# A minibinder against the mercuric resistance operon regulatory protein

The starting design was a 79-residue minibinder that laid its second and third helices against the target, the mercuric resistance operon regulatory protein. All structures and outcomes described here were computed predictions, untested by experiment.

Target sequence: MIAIGEASRRSGVGIETIRYYEREGVVPRPVRAANNRRLYSEDDVGRLRFLKRCRDLGFPLADAKALLELSHRDDDECQSVKTIAERHTAKVREKIEELQRLEAALAELTRNCSDGNVSCPMLNRLSR

Starting binder: QNLSVKDAKTLEEMANYFVKFFEKKIGRSVSEKEKKFLLDNFYKSMKDYLEDGGEIGSVSEKFYEELFDAIHQPFFELQ

Binder helix 2 faced an arginine-rich surface. Its K44 rested against target R23, S45 hydrogen-bonded to that arginine, and E51 made a backbone hydrogen bond with target N36. Binder D48 formed salt bridges with target R23 and R38, as did D52 with target R19, R32 and R38. On helix 3, F63 and E66 lay against target E16, A70 against target T17, and I71 and P74 against target Y20.

Each mutant was made from, and compared with, the best design so far, called the incumbent. All swap positions refer to the binder.

## Helix 3 and the N-terminal region

The first mutant swapped E to K at position 66, where the glutamate had lain against the like-charged target E16. The result was a predicted loss. K66 still touched E16, and binder S45 moved its hydrogen bond from target R23 to E16. Removing a repulsion would ordinarily help, so the contacts did not explain the loss.

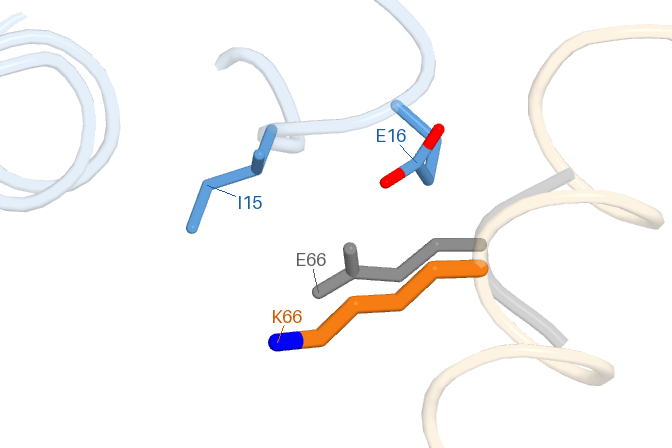
E to K at position 66 beside target I15 and E16, with the old side chain gray, the new one orange and target residues blue. These views use one predicted model apiece and draw its polar contacts as dashes; some don't hold up in repeat predictions, and the text doesn't count them.

The next combined N to K at position 2 with T to N at position 10, a loop site and a helix 1 site without lasting target contacts. The prediction was essentially unchanged. Neither new residue engaged the target, which probably accounted for the tolerance.

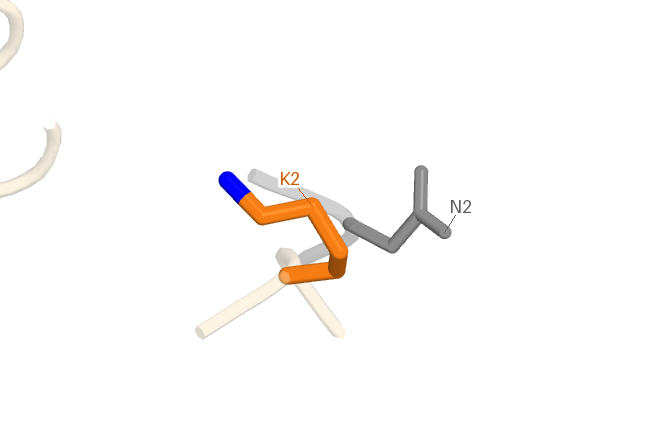
N to K at position 2, with the old binder laid onto the new pose and no target residue near enough to draw.

F to R at position 63 came with D to Q at position 69. F63 had rested on target E16, and D69 had grazed target T17. Neither gain nor loss was predicted, and the incumbent stayed. R63 formed a salt bridge with E16 but also approached target R19, so attraction and repulsion may have cancelled. Q69 only brushed target T17 and R55.

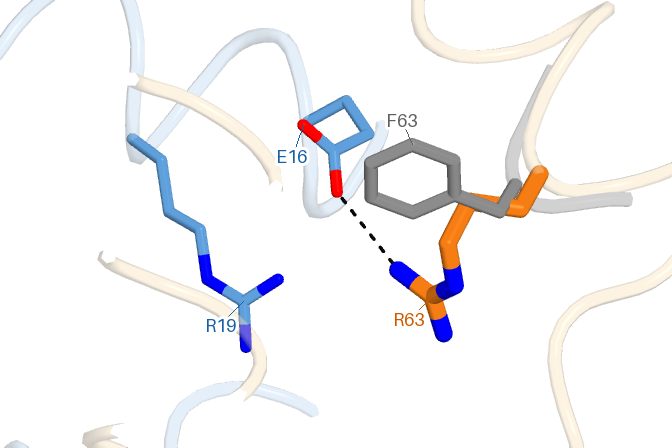
F to R at position 63, with target E16 and R19.

## Helices 2 and 3 along the charged surface

S to Y at position 45 and D to R at position 48 replaced the serine bonded to target R23 and the aspartate paired with target R23 and R38. A large predicted loss followed, and the binder could no longer be placed reliably. A positive charge among arginines was a plausible cause, although the bulky tyrosine could also have contributed.

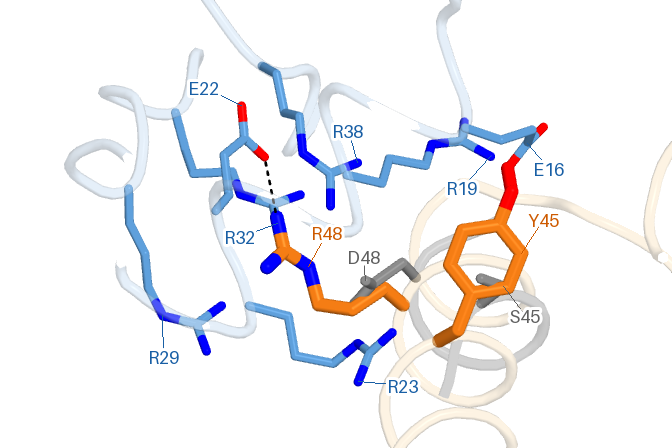
S to Y at position 45 and D to R at position 48, with target residues including R19, R23 and R38.

Another mutant joined S to G at position 45, again at the partner of target R23, with V to L at position 59, a loop site lacking steady contact. It came out about level with the incumbent. G45 only skimmed target E16 and R23, and L59 stayed uninvolved, suggesting that the serine's hydrogen bond was dispensable.

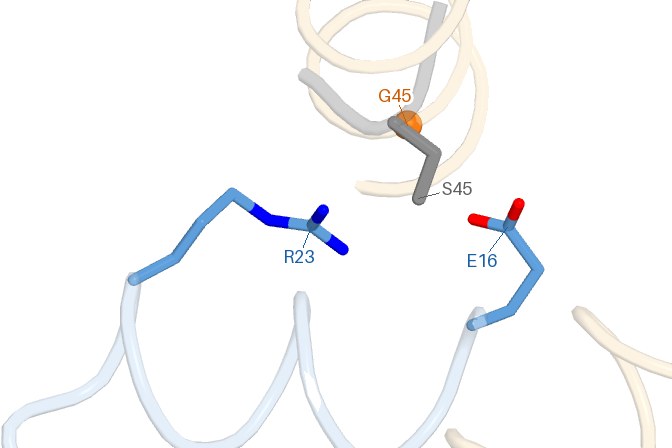
S to G at position 45, with target E16 and R23.

F to M at position 63 and E to H at position 66 changed the helix 3 residues lying on target E16. This pair brought a predicted loss. H66 kept its contact, whereas M63 hardly reached E16. Looser packing may have mattered, but replacing E66 alone had already been unfavorable, and the effects could not be separated.

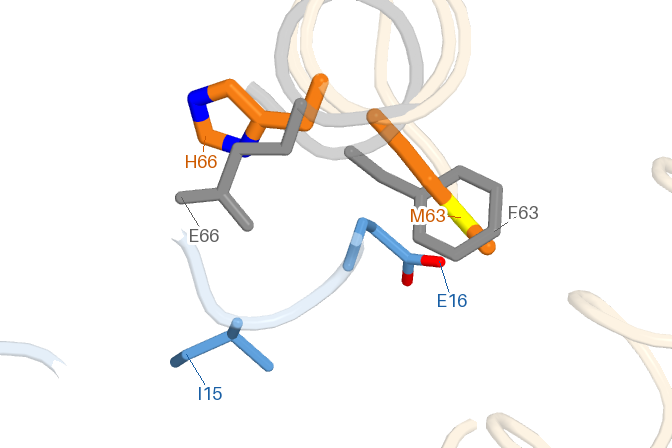
F to M at position 63 and E to H at position 66, with target I15 and E16.

E to Q at position 51 and D to N at position 52 turned neighboring acids into amides. E51 had made the backbone bond with target N36, and D52 had bridged target R19, R32 and R38. The predicted loss was large, leaving no dependable bound arrangement. Since the swaps nearly preserved shape, lost charge was the likely cause, perhaps chiefly at position 52.

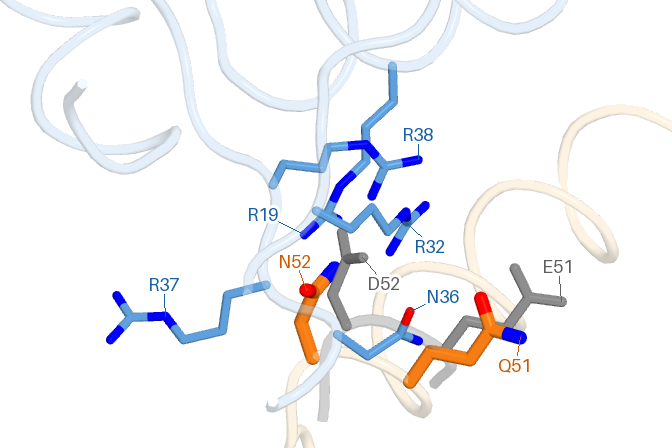
E to Q at position 51 and D to N at position 52, with target R19, R32, N36, R37 and R38.

Y to F at position 49 removed the hydroxyl from a ring in marginal contact with target R19. This made no appreciable difference to the prediction. F49 touched R19 just as lightly, so the hydroxyl apparently contributed little.

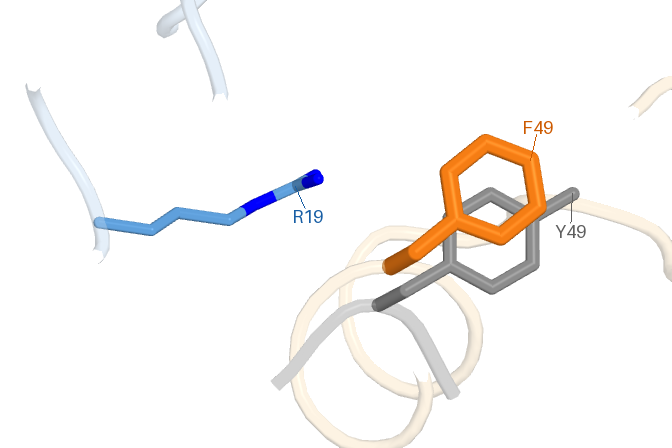
Y to F at position 49, with target R19.

E to I at position 66 was paired with E to Y at position 77. The former glutamate had sat against target E16, and the latter had grazed target P60 and L61. The mutant suffered a large predicted loss. Its placement was too uncertain to read contacts from, and neither swap could be singled out.

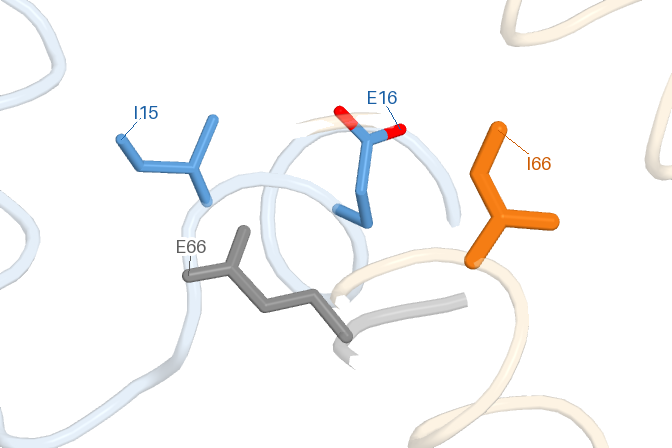
E to I at position 66, laid onto the earlier design's pose, with target I15 and E16.

D to L at position 52 and E to P at position 66 replaced the partner of target R19, R32 and R38 and a neighbor of target E16. Here too a large loss was predicted, and no well-defined complex emerged. Leucine cannot form salt bridges and proline tends to disrupt helices, so either could have been responsible.

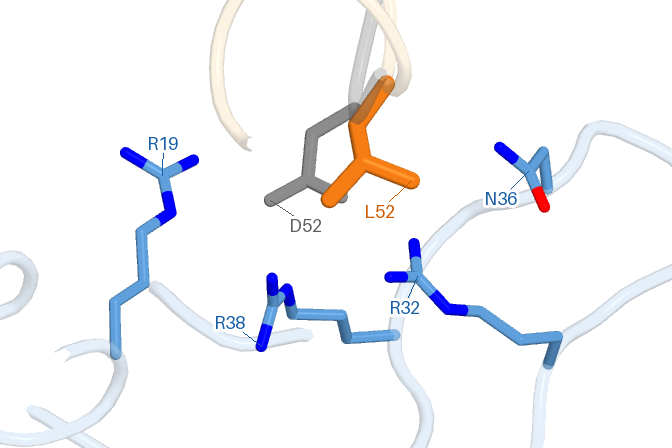
D to L at position 52, laid onto the earlier design's pose, with target R19, R32, N36 and R38.

## Around target Y20 and R23

N to E at position 41 altered a helix 2 residue that had lightly touched target Y20 and R23. The predicted effect was neutral, and the swap was not kept. E41 gained a salt bridge with R23 but sat near target E24, whose like charge may have offset the benefit.

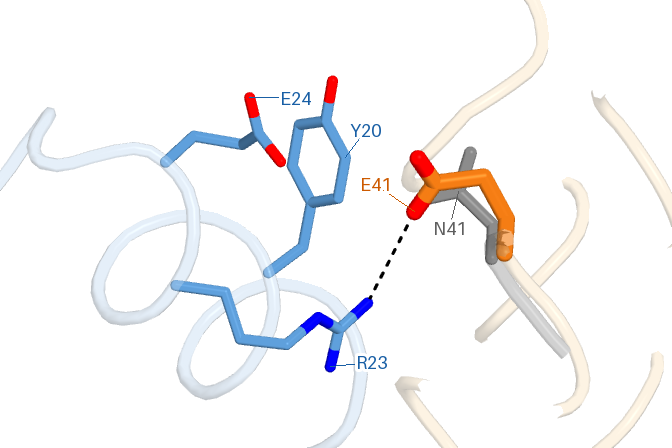
N to E at position 41, with target Y20, R23 and E24.

A to S at position 70 and P to F at position 74 changed residues resting on target T17 and Y20, respectively. Together they produced a large predicted loss, with no trustworthy placement of the binder. Serine may have suited a close nonpolar contact poorly, or phenylalanine may have been too bulky beside Y20.

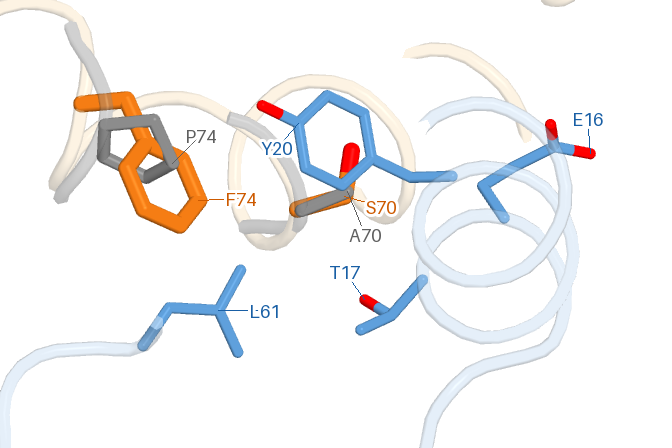
A to S at position 70 and P to F at position 74, with target E16, T17, Y20 and L61.

S to A at position 45 was combined with G to N at position 54. The serine had bonded to target R23, while the loop glycine had no steady partner. This mutant gave a predicted gain and became the incumbent. A45 grazed target E16 and R23, and N54 just reached target R19. Binder E66 gained contact with target G14 and a hydrogen bond to the backbone of target I15, while binder D48 and P74 eased away from target R19 and Y20, respectively. Alanine's preference for helices or a small shift in seating may have helped, but neither swap was tested alone.

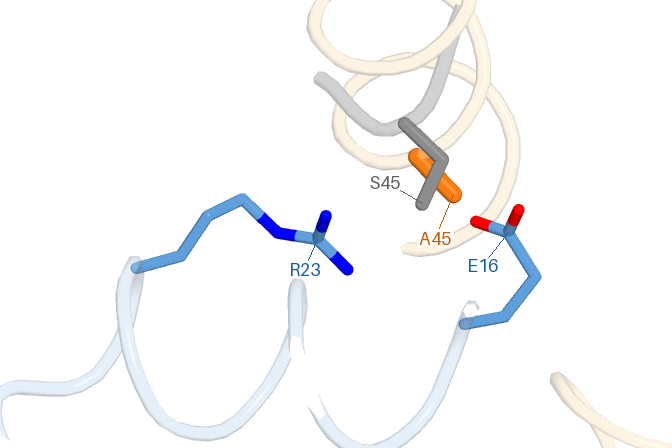
S to A at position 45, with target E16 and R23.

On that background, P to D at position 74 replaced a proline now only brushing target Y20. A further gain was predicted, and the swap was carried forward. D74 formed a salt bridge with target R55, hydrogen-bonded to Y20, and lay against Y20 and target L61. Binder Q73 also settled against R55, while binder E66 lost its contact with target G14 and its bonds to the target backbone. A short acid probably suited this site by engaging both the arginine and the tyrosine without much bulk.

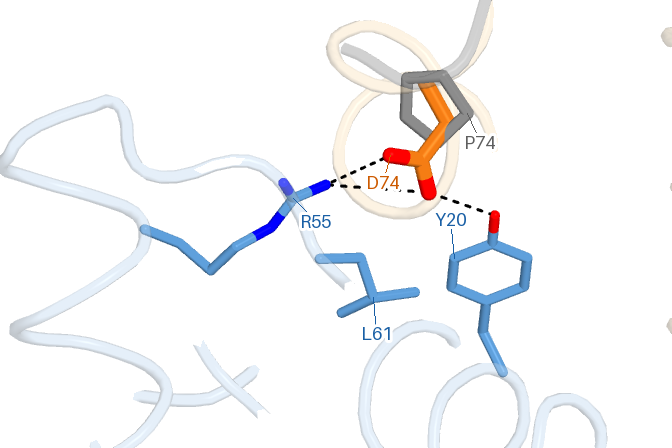
P to D at position 74, with target Y20, R55 and L61.

## The periphery and the arginine-rich patch

K to S at position 24 and K to A at position 36 removed lysines on helices 1 and 2 that had no persistent target contact. The prediction held steady, and the incumbent was retained. The replacements likewise stayed off the interface, presumably the reason they mattered little.

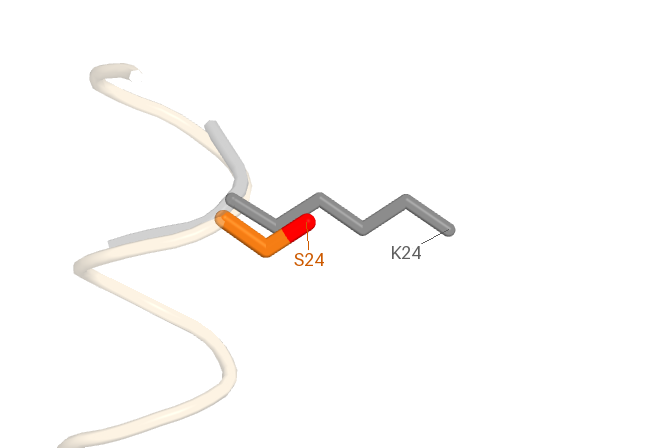
K to S at position 24, with no target residue near enough to draw.

N to L at position 41 accompanied D to T at position 52. N41 had skimmed target Y20 and R23, and D52 had bridged target R19, R32 and R38. The outcome was a large predicted loss. L41 rested on Y20, but T52 made only glancing contact with R19 and R38. Binder K44 also lost target R23, and binder D74 lost Y20. The missing salt bridges were the likeliest cause, consistent with the other mutants at position 52, though L41 may have contributed.

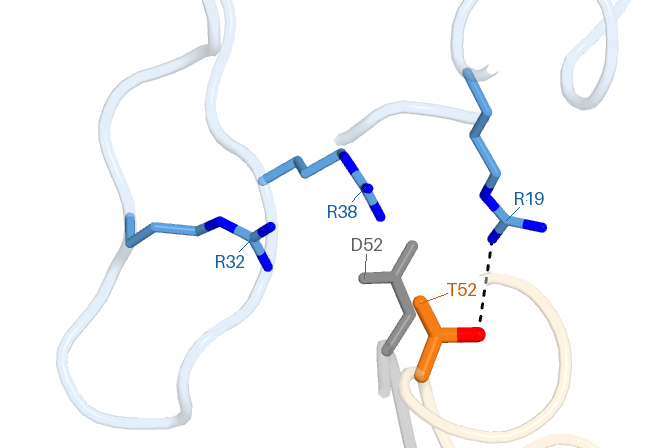
D to T at position 52, with target R19, R32 and R38.

D to R at position 48 and E to R at position 66 reversed the charges of the acid paired with target R23 and R38 and the acid beside target E16. A large loss was predicted, and the binding geometry became uncertain. Repulsion from the target's arginines was a reasonable explanation, though the share of each swap was unknown.

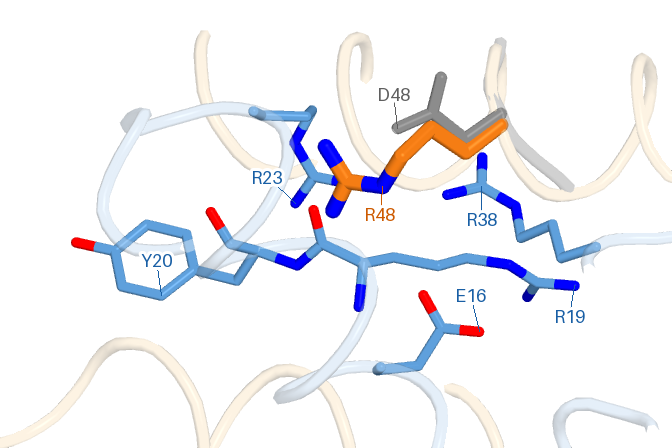
D to R at position 48, laid onto the earlier design's pose, with target E16, R19, Y20, R23 and R38.

G to S at position 57 added a small side chain at a loop site with no stable target contact. The mutant was predicted to be on a par with the incumbent and was not adopted. S57 found no partner either, which probably explained the indifference.

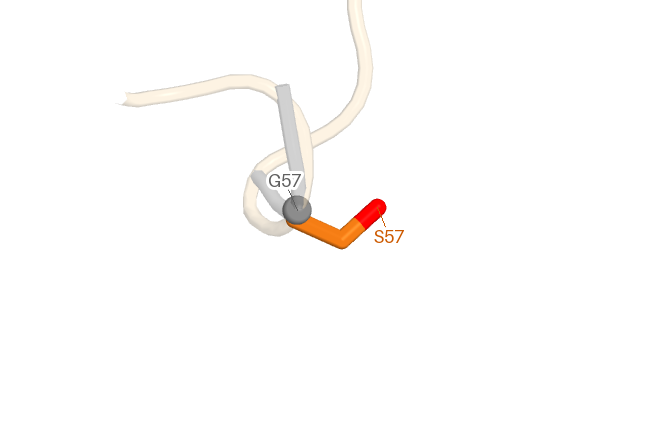
G to S at position 57, with no target residue near enough to draw.

## The whole interface

The best design carried S to A at position 45, G to N at position 54 and P to D at position 74. It showed a large predicted gain over the start, with a confidently modelled interface.

Final binder: QNLSVKDAKTLEEMANYFVKFFEKKIGRSVSEKEKKFLLDNFYKAMKDYLEDGNEIGSVSEKFYEELFDAIHQDFFELQ

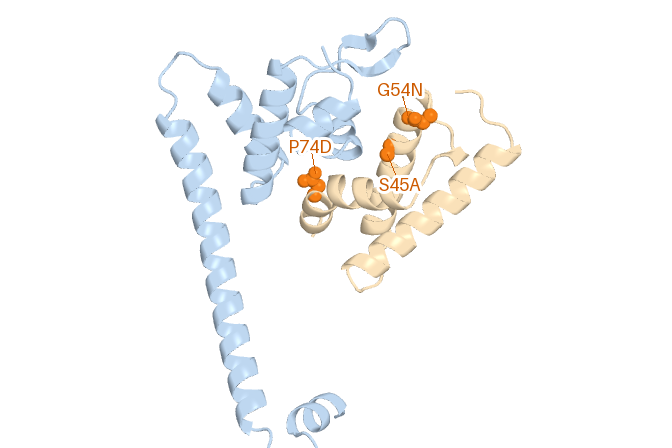
The final complex, with the target pale blue, the binder pale orange and side chains that differ from the start as orange spheres.

The predictions favored acidic side chains facing the target's arginines: binder D48 against R23 and R38, D52 against R19, R32 and R38, and D74 against R55 and the nearby Y20. Only D74 was isolated by a single swap; the evidence for D48 and D52 came from paired swaps. Glutamate was also preferred at position 66, despite neighboring target E16. Alanine at 45 and asparagine at 54 were favored as a pair.

Around these, the nonpolar binder residues A70 and I71 covered the target's T17 and Y20 patch, and F63 lay on target E16. Binder K44, E51, Q73 and E77 met target R23, N36, R55 and P60, respectively.

The predictions argued against neutralizing or reversing the acids at 48 and 52, replacing E66, or combining serine at 70 with a bulky ring at 74. They offered little reward for new salt bridges beside a like charge, or for swaps that stayed out of the target's reach.